Q: The target is an AMP-binding enzyme from Actinomycetes. The site is chemically mixed: a greasy patch on a strand and a helix, charged side chains of both signs around it, and another strand whose backbone can still pair with a partner. One small protein has to satisfy all three. These are the sequences.
Target: MVHLGRLDHQVKVRGYRVELGEIEAALRAHPGVVDAVVLAIPGDDGEVELVAACTGEVGDTDEVLTALSARLPAYMVPRTVAAFDLLPLNQNGKVDRKALGATLAGAVR
Starting binder, 72 residues: SLNEEVKDELEFLKEVIKIKGFKLIEVEIEYYKDEYGEYAVIDLEFIDKNGKPRYYTLYVDEDGYYYIEANN

Computed backbone of the complex, before any changes:
């Protein structure tokens, strides 16, 4: 039985348990990144796909992905990283996962 | 509340499925309680862009924490 309180935003990616917060922390550690959100969505190949959004003075997002690849196992590296001026928020002041997911899912196509 | 969190996660997944060009076939939800509180198990079936059926299971708790896995 999965204990959701202990598995705070964990997903399985190709058989590995992945904590999304660990990836978000690695993104926030990158120079210029202020905030980061990682989403897990259904991928085109029947697996779970990781997509990321970040804010701050982020230059080339390909350099962000390269830096992540050097620090994280391959299965934890998001397929894409998109830079935003501001993350979309819902009426409760939380990140609007629906709006963000729509944007990030479209970018991966 | 758990109902609100389930609704939010379903709206999120339905939007992703739509953007990726998948066709949602079925959503089944079951509710459980454990020592940490209430949670839901959501089984999703959709047809991908190649016409193949795909199955995912999502777990959502009353605080909005989630876990997703592929069953393909």
């Amino acid at each position: 039985m999965v204990h959701l309180g202990r598995l705070d935003h964990q997903v399985k990616v190709r058989g590995y348990r992945v904590e999304l917060g660990e990836i978000e922390a690695a993104l926030r550690a990158h120079p210029g990144v202020v905030d980061a959100v990682v989403l897990a969505i259904p991928g085109d190949d029947g697996e779970v796909e990781l997509v990321a959004a970040c804010t701050g003075e982020v230059g080339d997002t390909d350099e962000v992905l390269t830096a992540l690849s050097a620090r994280l196992p391959a299965y934890m590296v998001p397929r894409t990283v998109a830079a935003f001026d501001l993350l979309p928020l819902n009426q409760n002041g939380k990140v609007d996962r629906k709006a963000l997911g729509a944007t990030l899912a479209g970018a991966v196509r | 509340s758990l109902n609100e969190e389930v609704k939010d996660e379903l709206e999120f997944l339905k939007e992703v499925i739509k953007i990726k060009g998948f066709k949602l076939i079925e959503v089944e939800i079951e509710y459980y309680k454990d020592e940490y509180g209430e949670y839901a198990v959501i089984d999703l079936e959709f047809i991908d862009k190649n016409g193949k059926p795909r199955y995912y299971t999502l777990y959502v708790d009353e605080d909005g924490y989630y876990y997703i896995e592929a069953n393909n």
How does the starting binder approach the problem?

A: Its helix 1 lies over the greasy patch, where binder F12 meets the target's L39 and I41, and I19 meets A102 and A105. At the rim, binder E9 pairs with the target's R97 and K20 with D44 and E49. Binder strand 4 runs beside the target's H9 to K12. Every structure and every change in binding discussed here is a model's prediction, not a laboratory observation.

Q: Take K20W/Y65K. K20, on helix 1, touches the target's I41 and P42 and forms salt bridges with D44 and E49. Y65, on strand 4, rests against D8 and H9. Predict the outcome for complex formation.

A: Complex formation is predicted to be strongly disfavoured, so the parent sequence stays as it was. The model no longer places the binder with confidence, leaving no new contacts to read. Tryptophan carries no charge to offer D44 and E49, which may contribute, but the two substitutions are not separated.

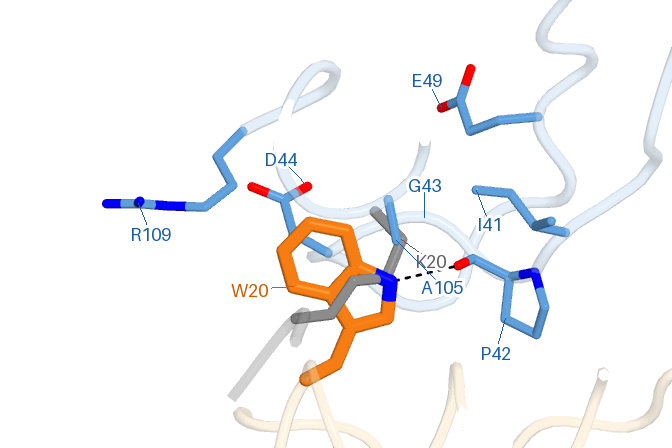
K20W on the binder, with the old side chain in gray, the new one in orange and target residues including I41, P42, D44 and E49 in blue. Only one of the repeated predictions is pictured each time, with dashes for its possible hydrogen bonds; the description keeps to bonds found in a majority of the models.

Q: Next is L13F/I19P, both on helix 1. L13 sits on the target's P42, and I19 on A102 and A105. In which direction does the pair push binding?

A: Downward, by prediction, and the parent sequence is kept. F13 still meets P42, but P19 keeps only A105. Nearby, binder E15 loses A102 and F46 loses P42. Proline fits poorly inside a helix, a plausible reason for the decline, though L13F could share the blame.

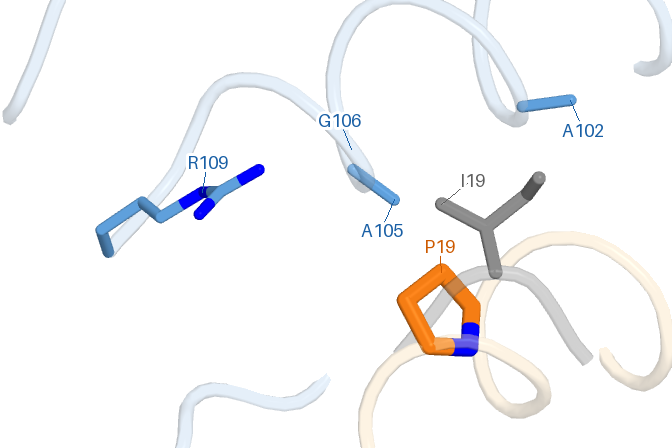
I19P on the binder, beside the target's A102, A105 and G106.

Q: Y66F changes one strand 4 residue, whose ring lies against the target's H9 and R97. Does it improve or worsen binding?

A: Neither; it is predicted to be about neutral, and the parent sequence keeps Y66. F66 now leans on the target's R6 and pairs backbone to backbone with Q10, while binder Y56 loses its contacts with G46. The ring survives and only a hydroxyl goes, which probably explains the small effect.

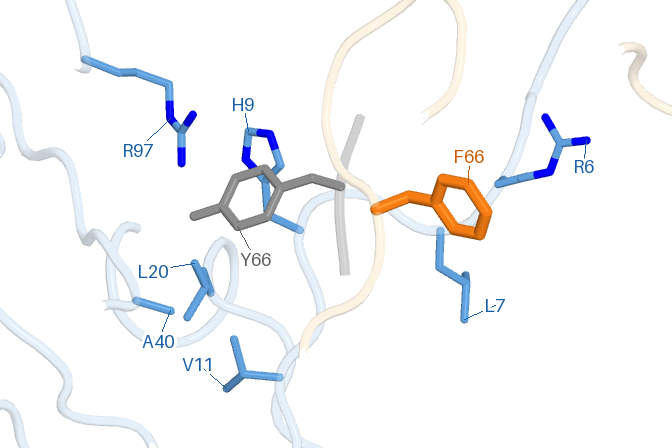
Y66F on the binder, near the target's R6, H9 and R97.

Q: How does the L10I/Y65G variant compare with the parent sequence in affinity? L10, on helix 1, has no steady target contact; Y65 still covers the target's D8 and H9.

A: It is predicted to outperform the parent sequence, and both substitutions are carried forward. I10 also makes no steady contact, and G65 only grazes L7, D8 and H9. Elsewhere, the side chain of binder D61 gains a hydrogen bond to the backbone of L7. A small residue may suit position 65 better than a bulky one, but L10I was changed too.

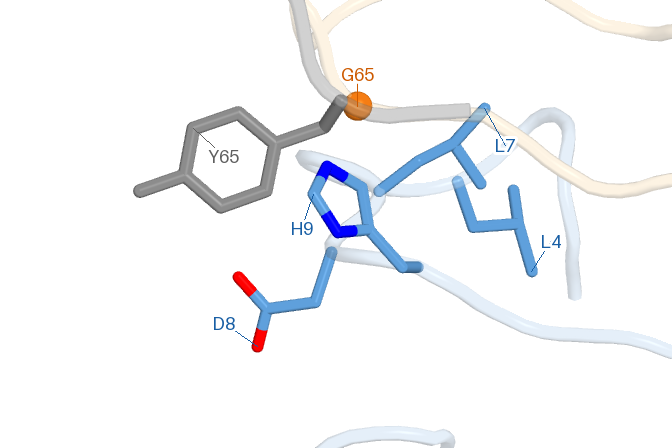
Y65G on the binder, facing the target's L7, D8 and H9.

Q: If L13E/Y36L were the only difference from this new parent sequence, would binding remain the same? L13 touches the target's P42, and Y36, in a loop, touches G5.

A: No, it would decrease, and the predicted drop is large. The parent sequence is unchanged. The model finds no reliable placement, so new contacts cannot be described. E13 would put a charge where a nonpolar side chain met P42, a likely handicap, but Y36L may matter as well.

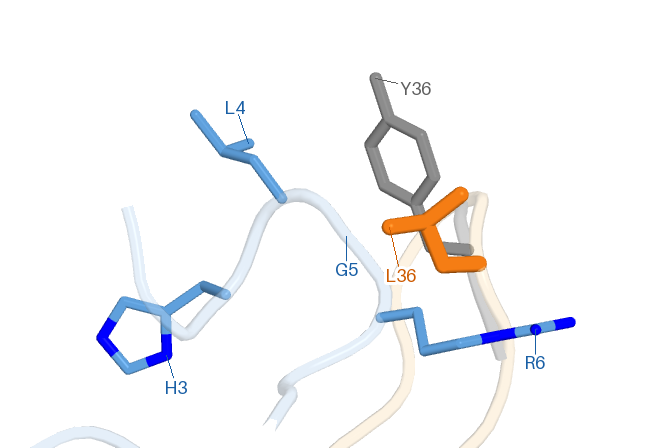
Y36L on the binder, laid onto the earlier design's pose, near the target's H3, L4, G5 and R6.

Q: Consider I19M/F46M. I19 covers the target's A102 and A105; F46, on strand 2, covers P42. What is the expected effect on complex formation?

A: Complex formation is predicted to be essentially unaffected, and the parent sequence is retained. M19 keeps both alanines and adds G106, while M46 keeps P42. Each swap exchanges one nonpolar side chain for another, which probably accounts for the flat result.

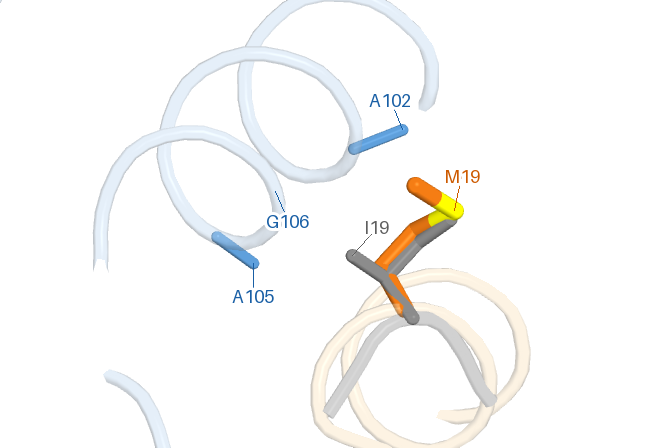
I19M on the binder, against the target's A102, A105 and G106.

Q: E9K/E15D alters two acidic residues on helix 1. E9 forms a salt bridge with the target's R97, and E15 lies along K98 and A102. Which way does binding go?

A: Downward, according to the model, so neither substitution is kept. K9 has no steady contact, and D15 makes only faint ones with K98 and A102. Binder Y66 also loses its hydrogen bond to R97. K9 and R97 carry like charges, which probably hurts, though the shorter D15 may add to the loss.

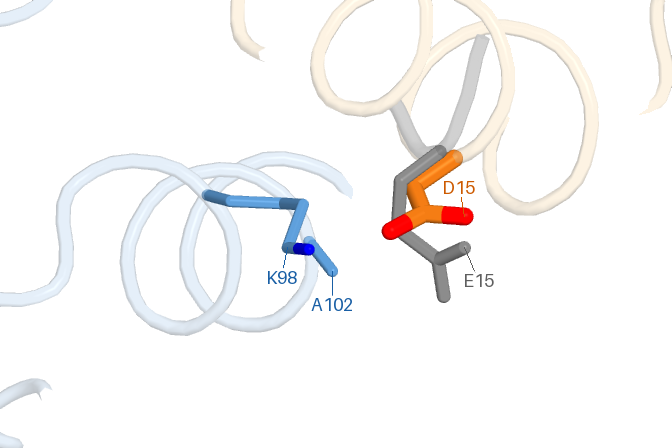
E15D on the binder, beside the target's K98 and A102.

Q: F22W is a single substitution in a loop, where F22 only brushes the target's P42, G43 and D44. Better or worse?

A: Better, by prediction, and W22 joins the parent sequence. It settles firmly against P42 and G43. Binder K20 gains a side-chain hydrogen bond to the backbone of P42, and R54 gains one to the backbone of D44, although F46 loses P42. The larger aromatic surface of tryptophan is a reasonable explanation, and here no other substitution competes for the credit.

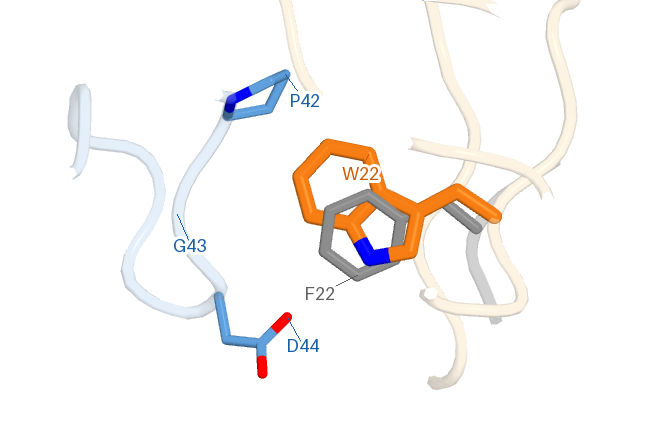
F22W on the binder, near the target's P42, G43 and D44.

Q: How does E15Q/Y36E/I68L compare with the parent sequence? E15 lightly meets the target's K98 and A102, Y36 touches L4 and G5, and I68, on strand 4, pairs through its backbone with Q10 and K12 while its side chain covers V11 and V48.

A: It is predicted to fall short, and the parent sequence stands. Q15 actually gains a hydrogen bond to the backbone of K98. L68 keeps its backbone pairing but trades V11 for A40 and I41. Against that, E36 loses L4, and binder E11 loses a salt bridge with K98. Those losses may outweigh the gain, but the three substitutions cannot be ranked.

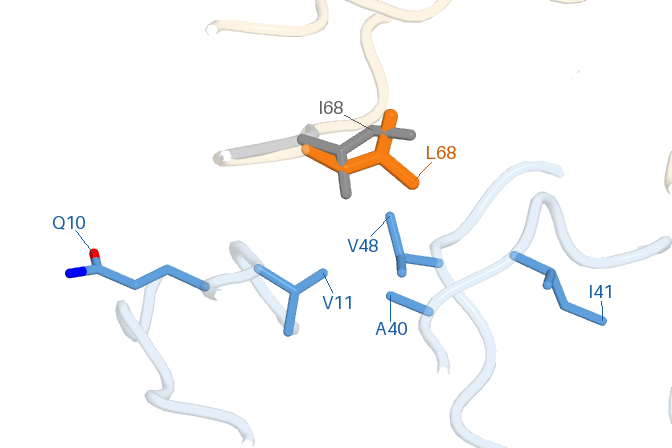
I68L on the binder, with the target's Q10, V11, A40, I41 and V48.

Q: In E62K/Y66A, E62 is a loop residue without steady target contact. Y66 pairs through its backbone with the target's D8 and Q10, covers H9 and R97, and hydrogen-bonds to R97. Would binding remain the same?

A: No, it is predicted to decrease, and the parent sequence keeps both residues. K62 still touches nothing steadily. A66 loses the backbone pairing and merely skims L7, H9 and Q10. Alanine has no ring to cover H9 and R97, the likeliest cause given that position 62 makes no steady contact either way.

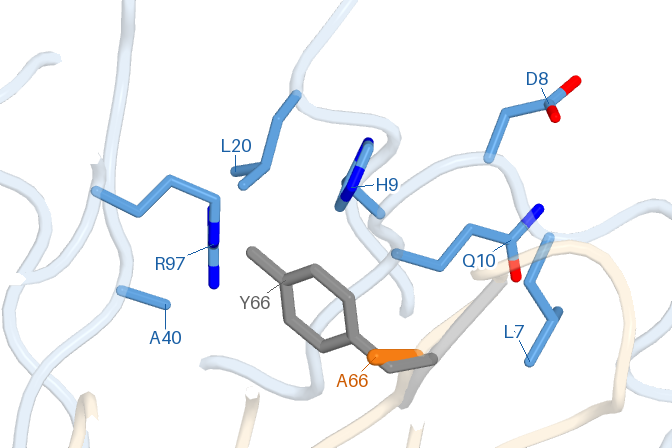
Y66A on the binder, around the target's D8, H9, Q10 and R97.

Q: G65V tests position 65 alone. G65 has only slight contact with the target's L7, D8 and H9. What outcome is expected for complex formation?

A: Complex formation is predicted to be disfavoured, so G65 remains. V65 has slight contact with H9 only, and its neighbour Y66 loses its pairing with D8, its hold on H9 and its hydrogen bond to R97. New contacts between binder D34 and G37 and the target's R6 do not make up for this. The added bulk probably disturbs Y66.

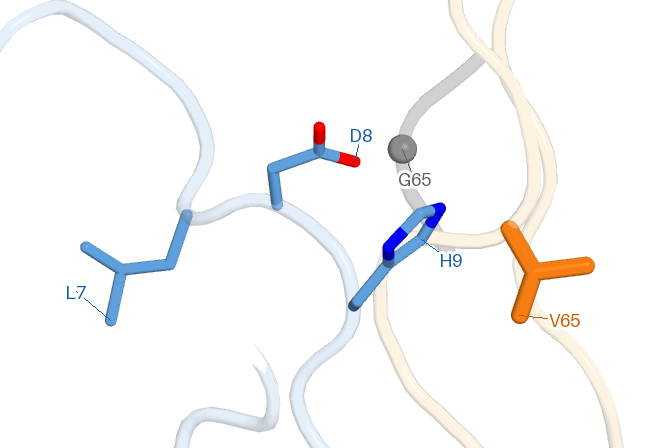
G65V on the binder, facing the target's L7, D8 and H9.

Q: D48N/Y66F brings phenylalanine back to position 66, now in a changed parent sequence. D48, on strand 2, has no steady target contact; Y66 has the pairing and ring contacts already described. In which direction does binding move?

A: Upward, by prediction, and both substitutions are carried forward. F66 keeps the backbone pairing with D8 and Q10, stays on H9 and R97, and adds L20, at the cost of the hydrogen bond to R97. N48 remains without steady contact. A less polar ring may suit L20, but Y66F alone was neutral in an earlier parent sequence, so D48N or the altered surroundings may matter.

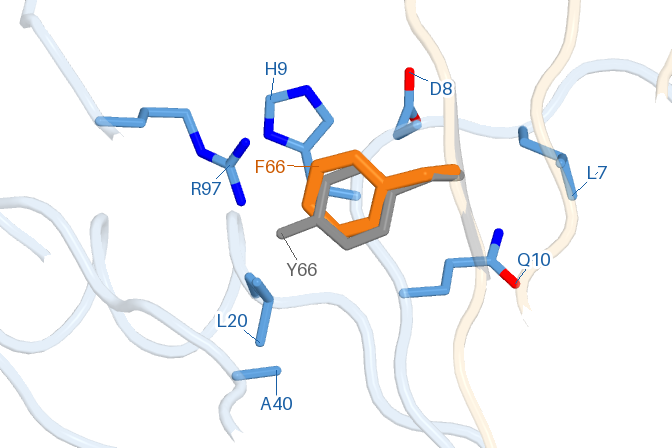
Y66F on the binder, around the target's H9, Q10, L20 and R97.

Q: Does E11D/I19V/D63Y improve or worsen binding? E11 has slight contact with the target's K98, I19 covers A102 and A105, and D63, in a loop, forms a salt bridge with R6.

A: It improves binding, the model predicts, and all three enter the parent sequence. D11 and V19 keep the contacts of the residues they replace. Y63 exchanges the salt bridge for contact between its ring and R6, and binder F12 gains I41. The contacts do not show clearly why this is better, or which substitution is responsible.

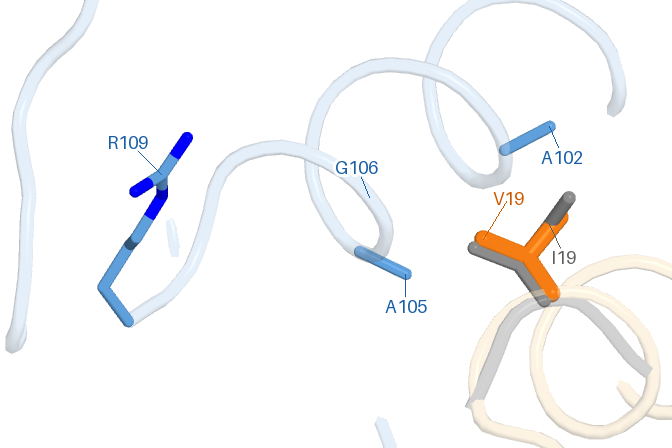
I19V on the binder, against the target's A102, A105 and G106.

Q: How does D61L/I68L compare with that parent sequence? D61, on strand 3, hydrogen-bonds through its side chain to the backbone of the target's L7. I68 pairs with Q10 and K12 and covers V11.

A: It is predicted to fall short, and the parent sequence is kept. L61 touches L4 and L7 but loses the hydrogen bond, which a leucine side chain cannot form. L68 pairs only with K12 and moves to A40 and V48, while binder F66 loses its pairing with D8. This variant alone cannot apportion the blame.

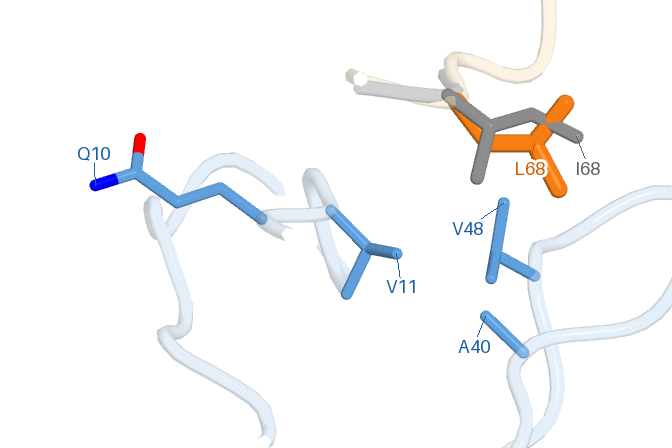
I68L on the binder in the D61L/I68L variant, with the target's Q10, V11, A40 and V48.

Q: If I17V/L44F were the only difference, would binding remain the same? I17, on helix 1, touches the target's P42; L44, on strand 2, has no steady target contact.

A: Yes, it is predicted to stay about the same, and the parent sequence is unchanged. V17 still touches P42, and F44 still reaches nothing steadily. Both swaps keep a nonpolar side chain, consistent with the result.

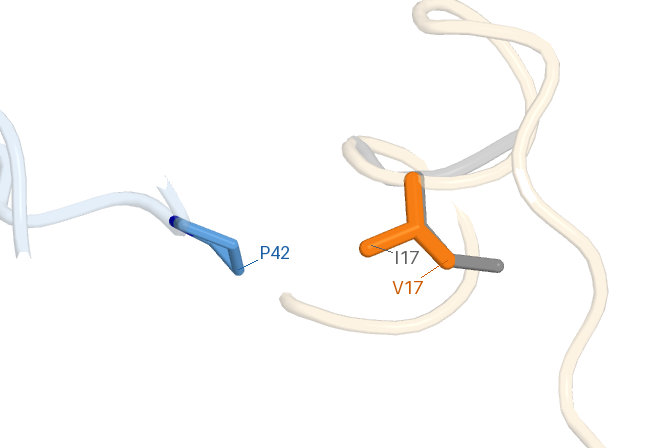
I17V on the binder, beside the target's P42.

Q: I68L now stands alone, with I68 still paired to the target's Q10 and K12 and resting on V11. What happens to complex formation?

A: It is predicted to be left about unaffected, and I68 stays. L68 keeps both backbone pairings and trades V11 for A40 and V48, one nonpolar surface for another. This casts suspicion on D61L in the earlier D61L/I68L variant, although the combination itself could be at fault.

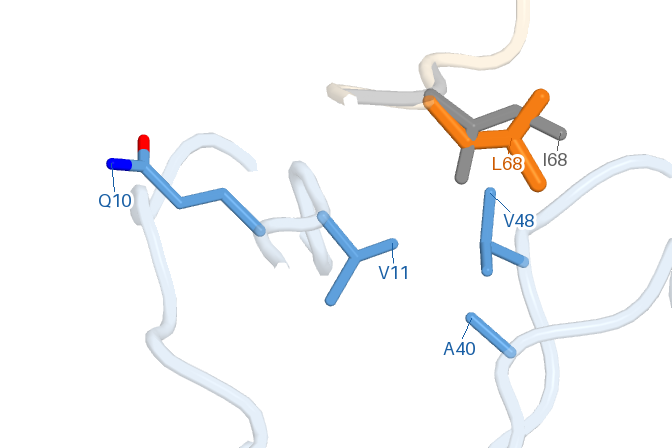
I68L as a lone substitution on the binder, with the target's Q10, V11, A40 and V48.

Q: L13N/Y63H/F66I changes three contacting residues: L13 on the target's P42, Y63 on R6, and F66 on H9, L20 and R97. Which way does it push binding?

A: Downward, and by a large predicted margin, so the parent sequence holds. No trustworthy placement emerges, and so no new contacts can be compared. N13 is polar where leucine met P42, and I66 lacks an aromatic ring; either could contribute, as could Y63H.

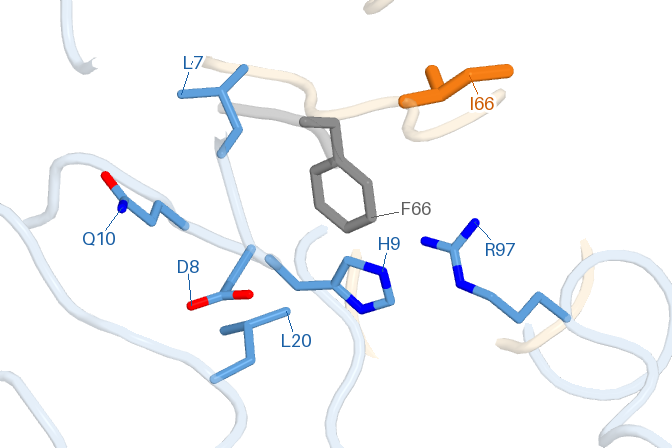
F66I on the binder, laid onto the earlier design's pose, near the target's H9, Q10, L20 and R97.

Q: Which sequence is the overall best?

A: The parent sequence as it now stands, predicted to bind far better than the starting binder. It carries L10I, E11D, I19V, F22W, D48N, D63Y, Y65G and Y66F.
Best design: SLNEEVKDEIDFLKEVIKVKGWKLIEVEIEYYKDEYGEYAVIDLEFINKNGKPRYYTLYVDEYGGFYIEANN

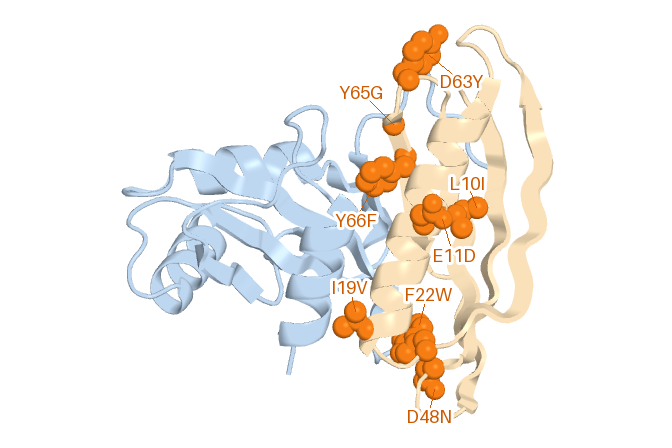
The whole final complex, with the target in pale blue, the binder in pale orange and the side chains that differ from the start as orange spheres.

Q: What, then, does this target want from a binder?

A: The predictions favor a nonpolar face on helix 1. Position 19 accepts isoleucine, valine or methionine over A102 and A105, while proline appears only in a losing pair. Leucine at 13 suits P42; its replacements by F, E and N all lost, though always in company. Tryptophan at 22 is the clearest single gain, over P42 and G43.

Charge should match the rim: an acid at 9 for R97 and lysine at 20 for D44. Reversing the first or neutralising the second appears only in losing variants, never alone.

On strand 4, the predictions favor glycine at 65, since valine alone is worse, and an aromatic ring at 66, where tyrosine and phenylalanine both serve but alanine and isoleucine fall in losing combinations. Position 68 takes isoleucine or leucine, provided the backbone pairing with Q10 and K12 survives. Keeping D61 for its hydrogen bond to L7 also looks wise, with some doubt. Things to avoid are polar or charged side chains facing P42, bulk at 65, and the loss of the ring at 66.